# Side-chain substitutions in a minibinder against a KfrB domain

A protein surface built largely from β-strands offers a helical binder a mixed chemical problem. On the KfrB domain-containing protein from Azohydromonas, leucine and valine side chains lie among amides and basic residues, so a binder must cover apolar surface while compensating any polar groups it removes from water. All structures and changes in binding described here were computed, and none was measured.

Target sequence: MKVEQPPKRRLVVLNGHRVLQVLAGDDWGIEKVDKARGVRPGLYQLFEAAEADQSKPTAGIVVHVDDLQVYLQTDAGLVKHDLGAFDRPPPLGGRLTVSYNRQGRASFDMQPVKSSAR

Starting minibinder, 93 residues: GGEEEEEEEEEALIKKIAVVVKLLDLMQANDTGGVKDILKGLPPSQRKKIFRILQEFLPEIGNYPDFNEELKEEAKEVLKILKKEERKERRRQ

A model of the two together, with the target as the first chain:
Amino acid sequence: MKVEQPPKRRLVVLNGHRVLQVLAGDDWGIEKVDKARGVRPGLYQLFEAAEADQSKPTAGIVVHVDDLQVYLQTDAGLVKHDLGAFDRPPPLGGRLTVSYNRQGRASFDMQPVKSSAR
Amino acid sequence: GGEEEEEEEEEALIKKIAVVVKLLDLMQANDTGGVKDILKGLPPSQRKKIFRILQEFLPEIGNYPDFNEELKEEAKEVLKILKKEERKERRRQ
Repeated sequence: MKVEQPPKRRLVVLNGHRVLQVLAGDDWGIEKVDKARGVRPGLYQLFEAAEADQSKPTAGIVVHVDDLQVYLQTDAGLVKHDLGAFDRPPPLGGRLTVSYNRQGRASFDMQPVKSSAR
Repeated sequence: GGEEEEEEEEEALIKKIAVVVKLLDLMQANDTGGVKDILKGLPPSQRKKIFRILQEFLPEIGNYPDFNEELKEEAKEVLKILKKEERKERRRQ
């Protein structure tokens, strides 16, 4: 009868805060507001994120983590990874590289930061 | 105490951020009338805070390759409307 799709979500980051929006009809409603945690200001169209290419490492910055997905902003665009593939959730705002093994499990390496304090 | 004051300040800030996001959404939808209506309904002190939030946001948008240039132009347009409505309000006094 009907195929129900999950509502579209996007993230607006400004003034040190992440604003999670959900599309309701023609309007973007605010679902949640929390601290930016190192995520850079901008608009992140979570609903347009591409599926990760597991055949090669993916480098980027973690902009959002929910119960199902980890969203990585890469130079080529926004990429989503299944949260369940990781042994531990990647940190918000972290610059990292995601790799998959043959069993489809994901791991990540944090990029070194020149300054020692976070 | 001070803990309740700090919590109220954060809640007030979150509400202002929500207003800024709504203004940007309306501008994206090309609903200039909606933007003007919201701004007219705000006290001058609230409009000043919204102005500061947008001014801080603009330089950050331009520094990231993953930013939407459309969002930058939307923020600039909201700032223009805000300044225009402030001038109109002063003339009506």

Initially, binder helix 1 ran along the target's strands, helix 3 covered target Leu14, Asn15 and Pro41, and the following loop and helix 4 met target Arg40 to Leu43. Each step modified the working design, the best so far, and was compared with it.

## The loop and helix 1

In step 1, with F67R, binding was expected to increase relative to the starting design. In the binder's loop, Phe67 had rested against target Gly42, whereas arginine only grazed target Gln45. A flexible, charged side chain may suit this polar edge better than an aromatic ring, although so light a contact explains little. F67R was carried forward.

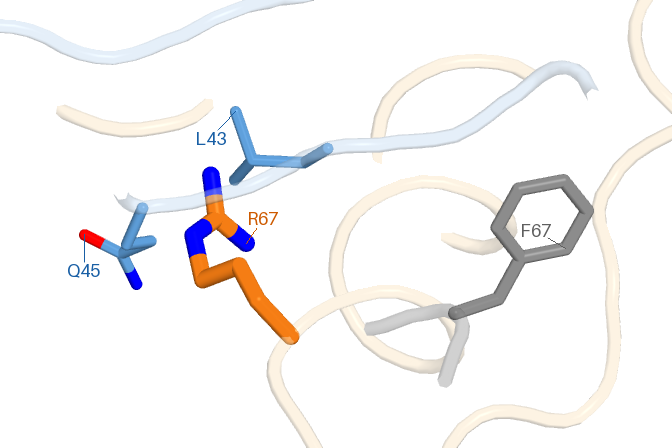
F67R near target Leu43 and Gln45, with the old binder laid onto the new pose; close-ups show old side chains in gray, new ones in orange and target residues in blue. The close-ups each come from a single predicted structure, whose polar contacts are dashed; only those that persist from model to model count as bonds in the text.

In step 2, E10D produced weaker predicted binding. Binder Glu10, on helix 1, had formed a hydrogen bond with target His17 and a salt bridge with target Lys35. Aspartate kept only the salt bridge, suggesting that it was too short to serve both partners. Glutamate was retained.

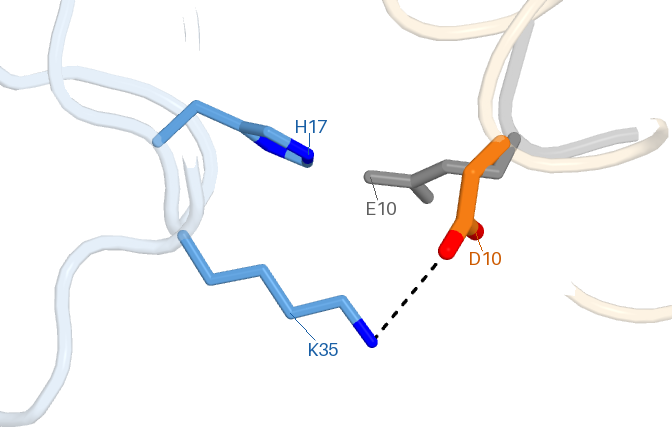
E10D beside target His17 and Lys35.

When introduced in step 3, I17V/D25R severely impaired predicted binding and was discarded. On helix 1, Ile17 had packed against target Leu14, Asn15 and His17, while Asp25 paired with target Arg10 and hydrogen-bonded to target Gln21. The variant could not be placed reliably. Lost packing and repulsion between arginines were both plausible causes.

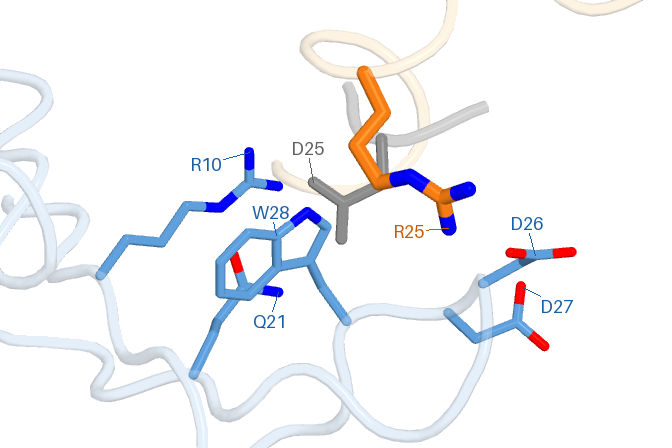
D25R with target Arg10, Gln21, Asp26, Asp27 and Trp28.

With L13R/E56Q, in step 4, binding was expected to rise above that of the working design. Binder Leu13 had packed on target His17, which arginine merely brushed, and position 56 on helix 3 remained in marginal contact with target Asn15. These contacts did not account for the gain. Both substitutions were kept.

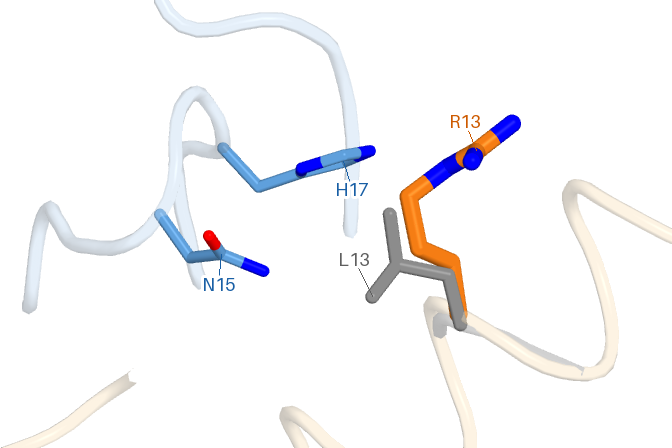
L13R near target Asn15 and His17.

Step 5, E10Y/V21A/K48L, gave much weaker predicted binding, with no dependable bound arrangement. It removed the carboxylate that engaged target His17 and Lys35 and shortened binder Val21, which had covered target Val19. Binder Lys48, on helix 3, had lacked a stable partner. Either helix 1 change could have been responsible, and the set was dropped.

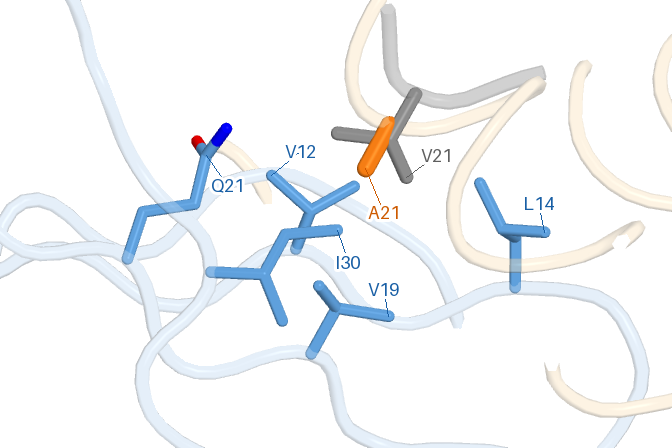
V21A, laid onto the earlier design's pose, with target Val12, Leu14, Val19, Gln21 and Ile30.

In step 6, E10Y/R13M/I53M also strongly impaired predicted binding and was set aside. Besides binder Glu10, it replaced Arg13, at the fringe of target His17, and Ile53, which lay against target Asn15. The docking was too uncertain to reveal what the new side chains did.

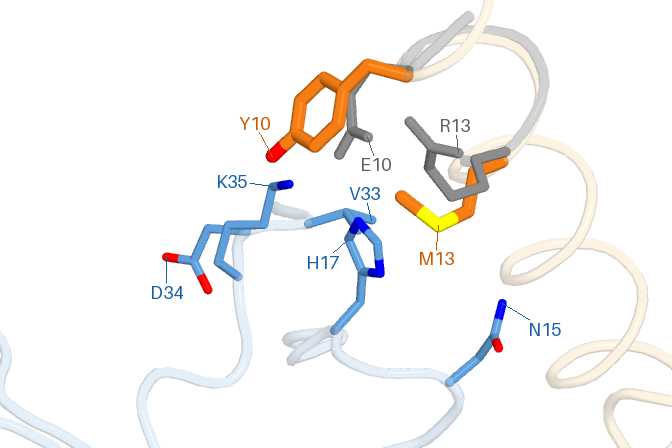
E10Y and R13M, laid onto the earlier design's pose, with target Asn15, His17, Val33, Asp34 and Lys35.

## Helix 3 and the strand-facing side of helix 1

For Q56D, in step 7, binding was expected to stay about level. The faint contact of binder Gln56 with target Asn15 disappeared, as did a backbone hydrogen bond between binder Gly62 and target Pro41. Neither appeared essential. The working design kept glutamine.

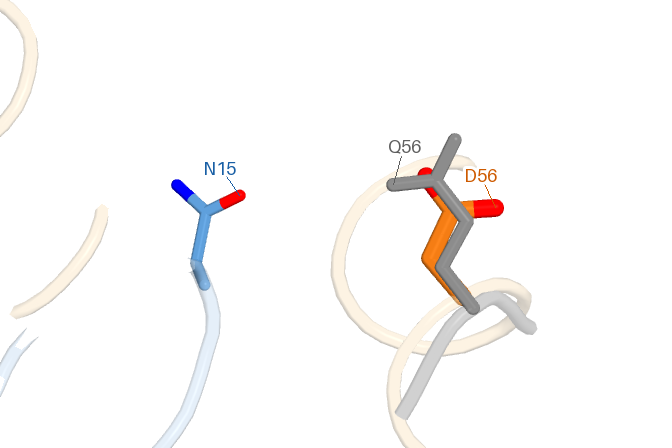
Q56D beside target Asn15.

Step 8, V21A/N63E/K80E, produced far weaker predicted binding and was not adopted. Binder Ala21 contacted target Val12 instead of Val19, and hydrogen bonds from binder Asp25 to target Gln21 and binder Gln28 to target Arg10 were lost, as was one from binder Asn68 to the target Leu43 backbone. The smaller side chain may have let helix 1 shift. In the binder's loop, the previously unengaged position 63 gained a salt bridge to target Arg40, which did not rescue the variant; position 80 on helix 4 stayed unengaged.

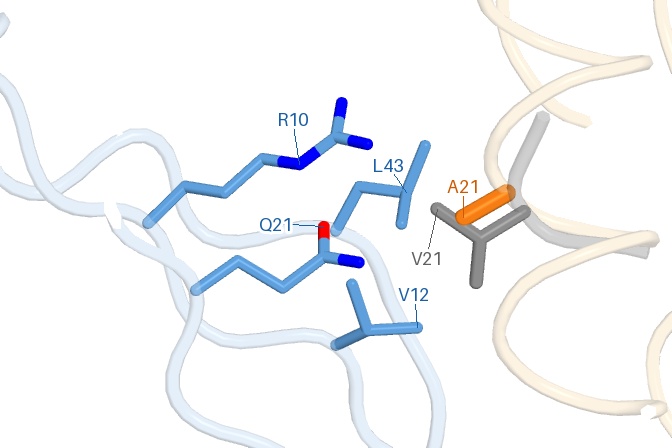
V21A with target Arg10, Val12, Gln21 and Leu43, the old binder laid onto the new pose.

Introduced alone in step 9, E10Y greatly impaired predicted binding and was rejected. Tyrosine hydrogen-bonded to the backbone of target Val33 but gave up target His17 and Lys35, and the link from binder Gly62 to target Pro41 also lapsed. A neutral ring was apparently a poor replacement for a carboxylate beside lysine. This substitution may have sufficed to explain steps 5 and 6.

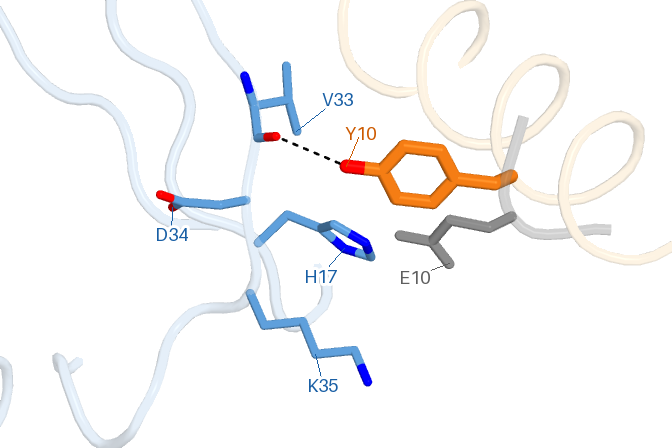
E10Y with target His17, Val33, Asp34 and Lys35.

## The loop and its neighbouring helices

With Q28Y/G62K/R67Q, in step 10, binding was expected to fall sharply. As then modelled, binder Arg67 lay against target Gln45 and formed a salt bridge with target Glu48; glutamine instead hydrogen-bonded to target Gln73. Binder Tyr28 lost the hydrogen bond to target Arg10, and Lys62 lost the backbone bond to target Pro41. The salt bridge from binder Glu10 to target Lys35 also broke. These scattered polar losses allowed no single attribution, and nothing was kept.

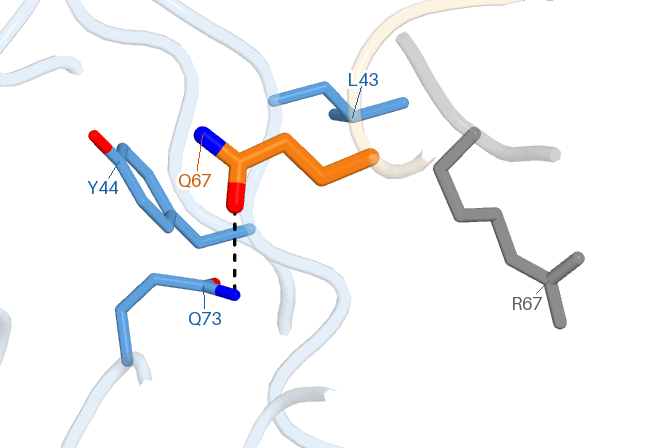
R67Q with target Leu43, Tyr44 and Gln73, the old binder laid onto the new pose.

Step 11, R13P/L24P/R67I, yielded much weaker predicted binding and no credible docking, and was discarded. Binder Arg13 and Leu24 had only skimmed target His17 and Leu14, respectively, but proline lacks the amide hydrogen that a helix needs and could have distorted helix 1. Isoleucine also removed the charge facing target Glu48.

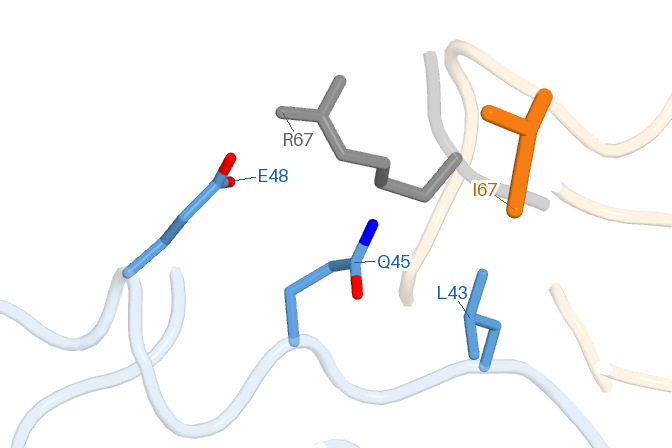
R67I, laid onto the earlier design's pose, with target Leu43, Gln45 and Glu48.

When introduced in step 12, M27Q improved predicted binding and joined the working design. Neither side chain at this helix 1 position touched the target consistently. Elsewhere, binder Tyr64 shifted its packing from target Gln73 to Asp75. Any benefit was presumably indirect, since no local contact explained it.

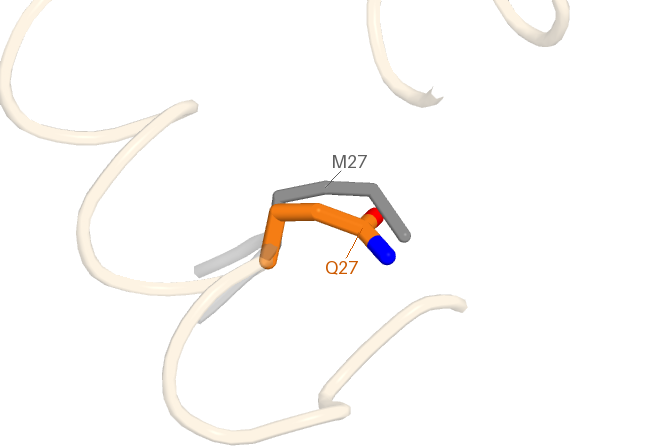
M27Q, with no target residue close enough to be drawn.

For E10D/R67E, in step 13, binding was expected to decrease. Binder Asp10 held neither target His17 nor Lys35, and Glu67 put a negative charge near target Glu48, replacing attraction with likely repulsion. Because E10D had already been unfavourable alone, the cost of the charge reversal remained uncertain. Neither was retained.

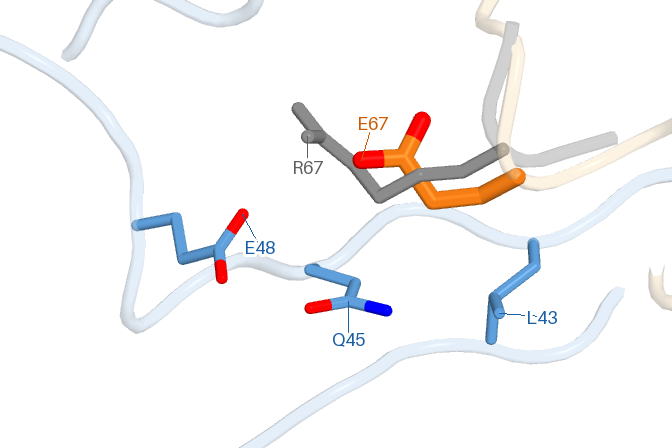
R67E with target Leu43, Gln45 and Glu48.

Step 14, I53V/R67L, produced far weaker predicted binding and was dropped. Binder Val53 still packed on target Asn15, but Leu67 abandoned target Gln45 and Glu48 for glancing contact with target Leu43 and Gln73. Binder Tyr64 moved from target Asp75 to Arg40. Losing arginine's polar reach was a plausible cause, though the smaller valine could have contributed.

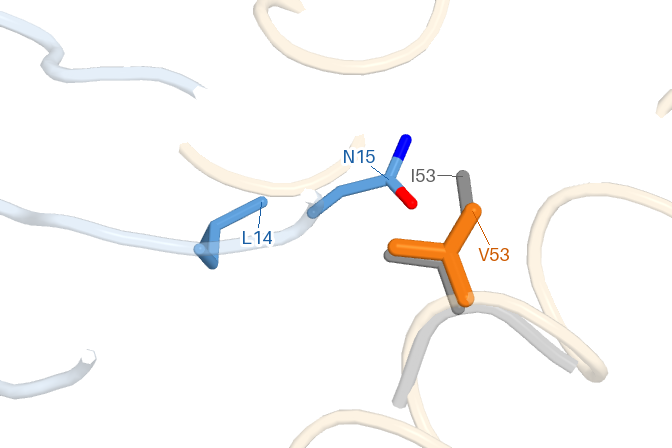
I53V beside target Leu14 and Asn15.

## Contacts around target Lys35 and Arg40

Reintroduced in step 15, now alongside binder Gln27, E10Y impaired predicted binding, though less severely than in step 9. Tyrosine made only slight contact with target Val33 and again forfeited target His17 and Lys35. Binder Glu10 stayed.

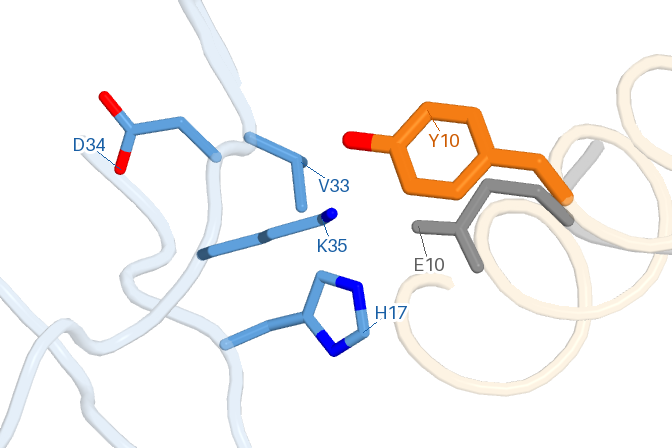
E10Y near target His17, Val33, Asp34 and Lys35.

With K16N/Q56D/Y64E, in step 16, binding was expected to increase. In the binder's loop, Tyr64 had packed on target Asp75 and Ala76 and hydrogen-bonded to the backbone from Asp75 to Gly77; glutamate instead formed a salt bridge with target Arg40. Binder Ile61 settled on target Pro41, while Arg67 left target Gln45 and Glu48 to pack on target Tyr44 and hydrogen-bond to the Leu43 backbone. Binder Ile17 lost contact with target Leu14.

Binder Asn16 and Asp56 had no lasting target contacts, and Q56D had earlier been neutral. The new charge pair was therefore an attractive explanation, but Y64E was never tested alone. All three substitutions were carried forward.

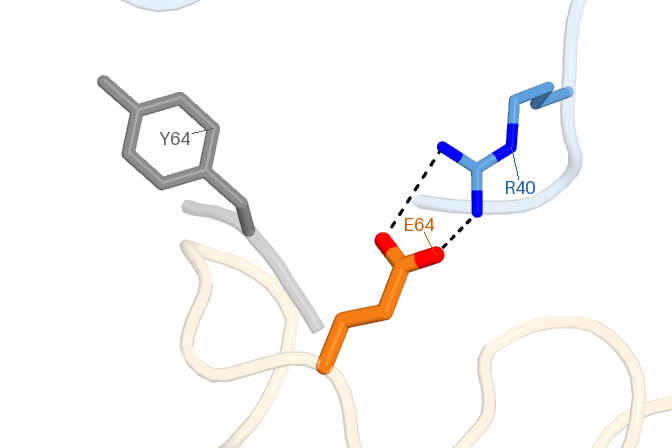
Y64E beside target Arg40, the old binder laid onto the new pose.

Step 17, V21A/E60D/K72M, gave much weaker predicted binding and was rejected. Binder Ala21 exchanged target Val19 and Ile30 for Val12, and the hydrogen bonds from binder Asp25 and Gln28 vanished as in step 8, again suggesting a displaced helix. On helix 3, the shorter Asp60 no longer reached target Pro41. Binder Arg67 lost its bond to the target backbone, and position 72 on helix 4 remained without a partner.

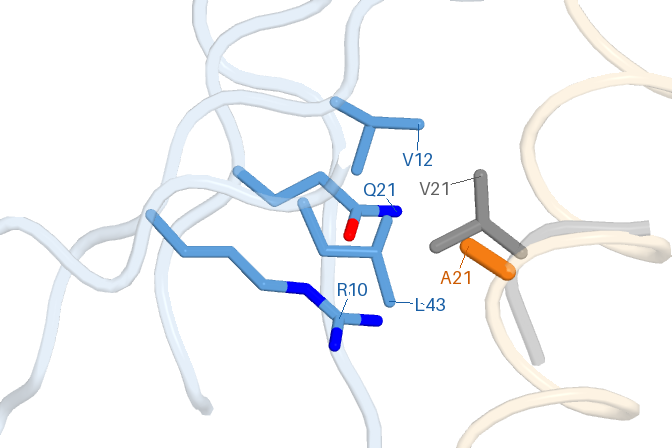
V21A among target Arg10, Val12, Gln21 and Leu43, the old binder laid onto the new pose.

Introduced in step 18, N63E had essentially no effect on predicted binding and was not kept. Unlike in step 8, binder Glu63 found no steady partner, perhaps because the adjacent Glu64 already engaged target Arg40. Binder Arg67 traded its hydrogen bond to the target Leu43 backbone for packing on target Gln73.

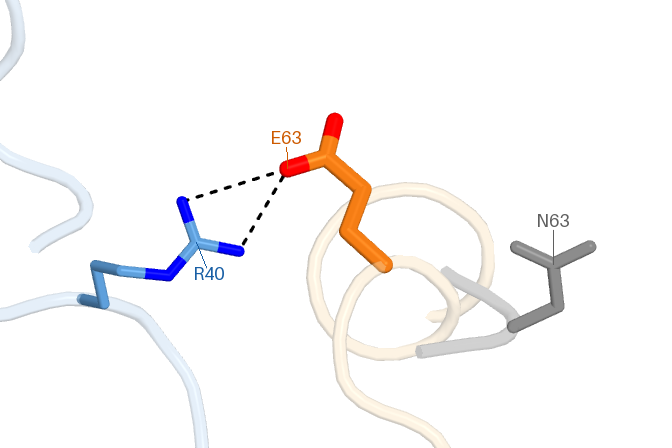
N63E near target Arg40, the old binder laid onto the new pose.

## The interface as a whole

The best design was that of step 16, carrying L13R/K16N/M27Q/E56D/Y64E/F67R relative to the start. Its predicted binding was far stronger, and its interface was modelled with confidence.

Final sequence: GGEEEEEEEEEARIKNIAVVVKLLDLQQANDTGGVKDILKGLPPSQRKKIFRILQDFLPEIGNEPDRNEELKEEAKEVLKILKKEERKERRRQ

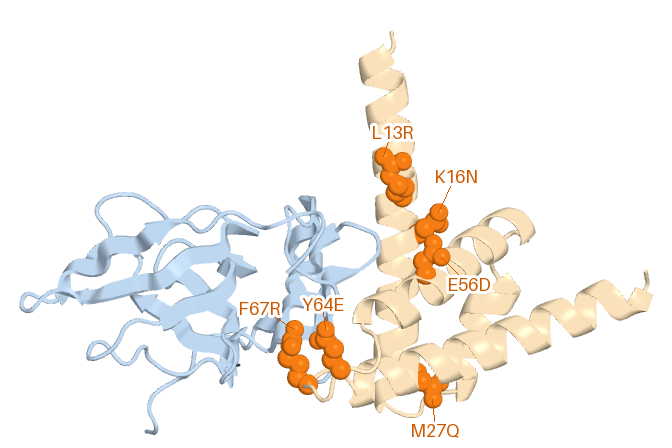
The final complex, with the target in pale blue, the binder in pale orange and side chains differing from the start as orange spheres.

The predictions favoured an apolar centre bordered by matched polar groups. Binder Ile14, Ile17, Val20 and Val21 covered target Val33, Asn15, His17, Leu14, Val19 and Ile30. Binder Ile53 met target Asn15; Phe57, Glu60 and Ile61 surrounded target Pro41; and Leu71 lay on target Gly42 and Leu43. Several of these positions were never varied.

At the border, the clearest predicted preference was for glutamate at binder position 10, acidic and long enough to reach both target His17 and Lys35. The favoured design also set Asp25 and Gln28 against target Arg10, and Glu64 against target Arg40. Arginine was preferred to phenylalanine at binder position 67, although its partners varied.

The predictions argued against aspartate or tyrosine at binder position 10. On the weaker evidence of combined substitutions, they also disfavoured alanine at 21, a positive charge at 25, replacement of Arg67, and proline within helix 1.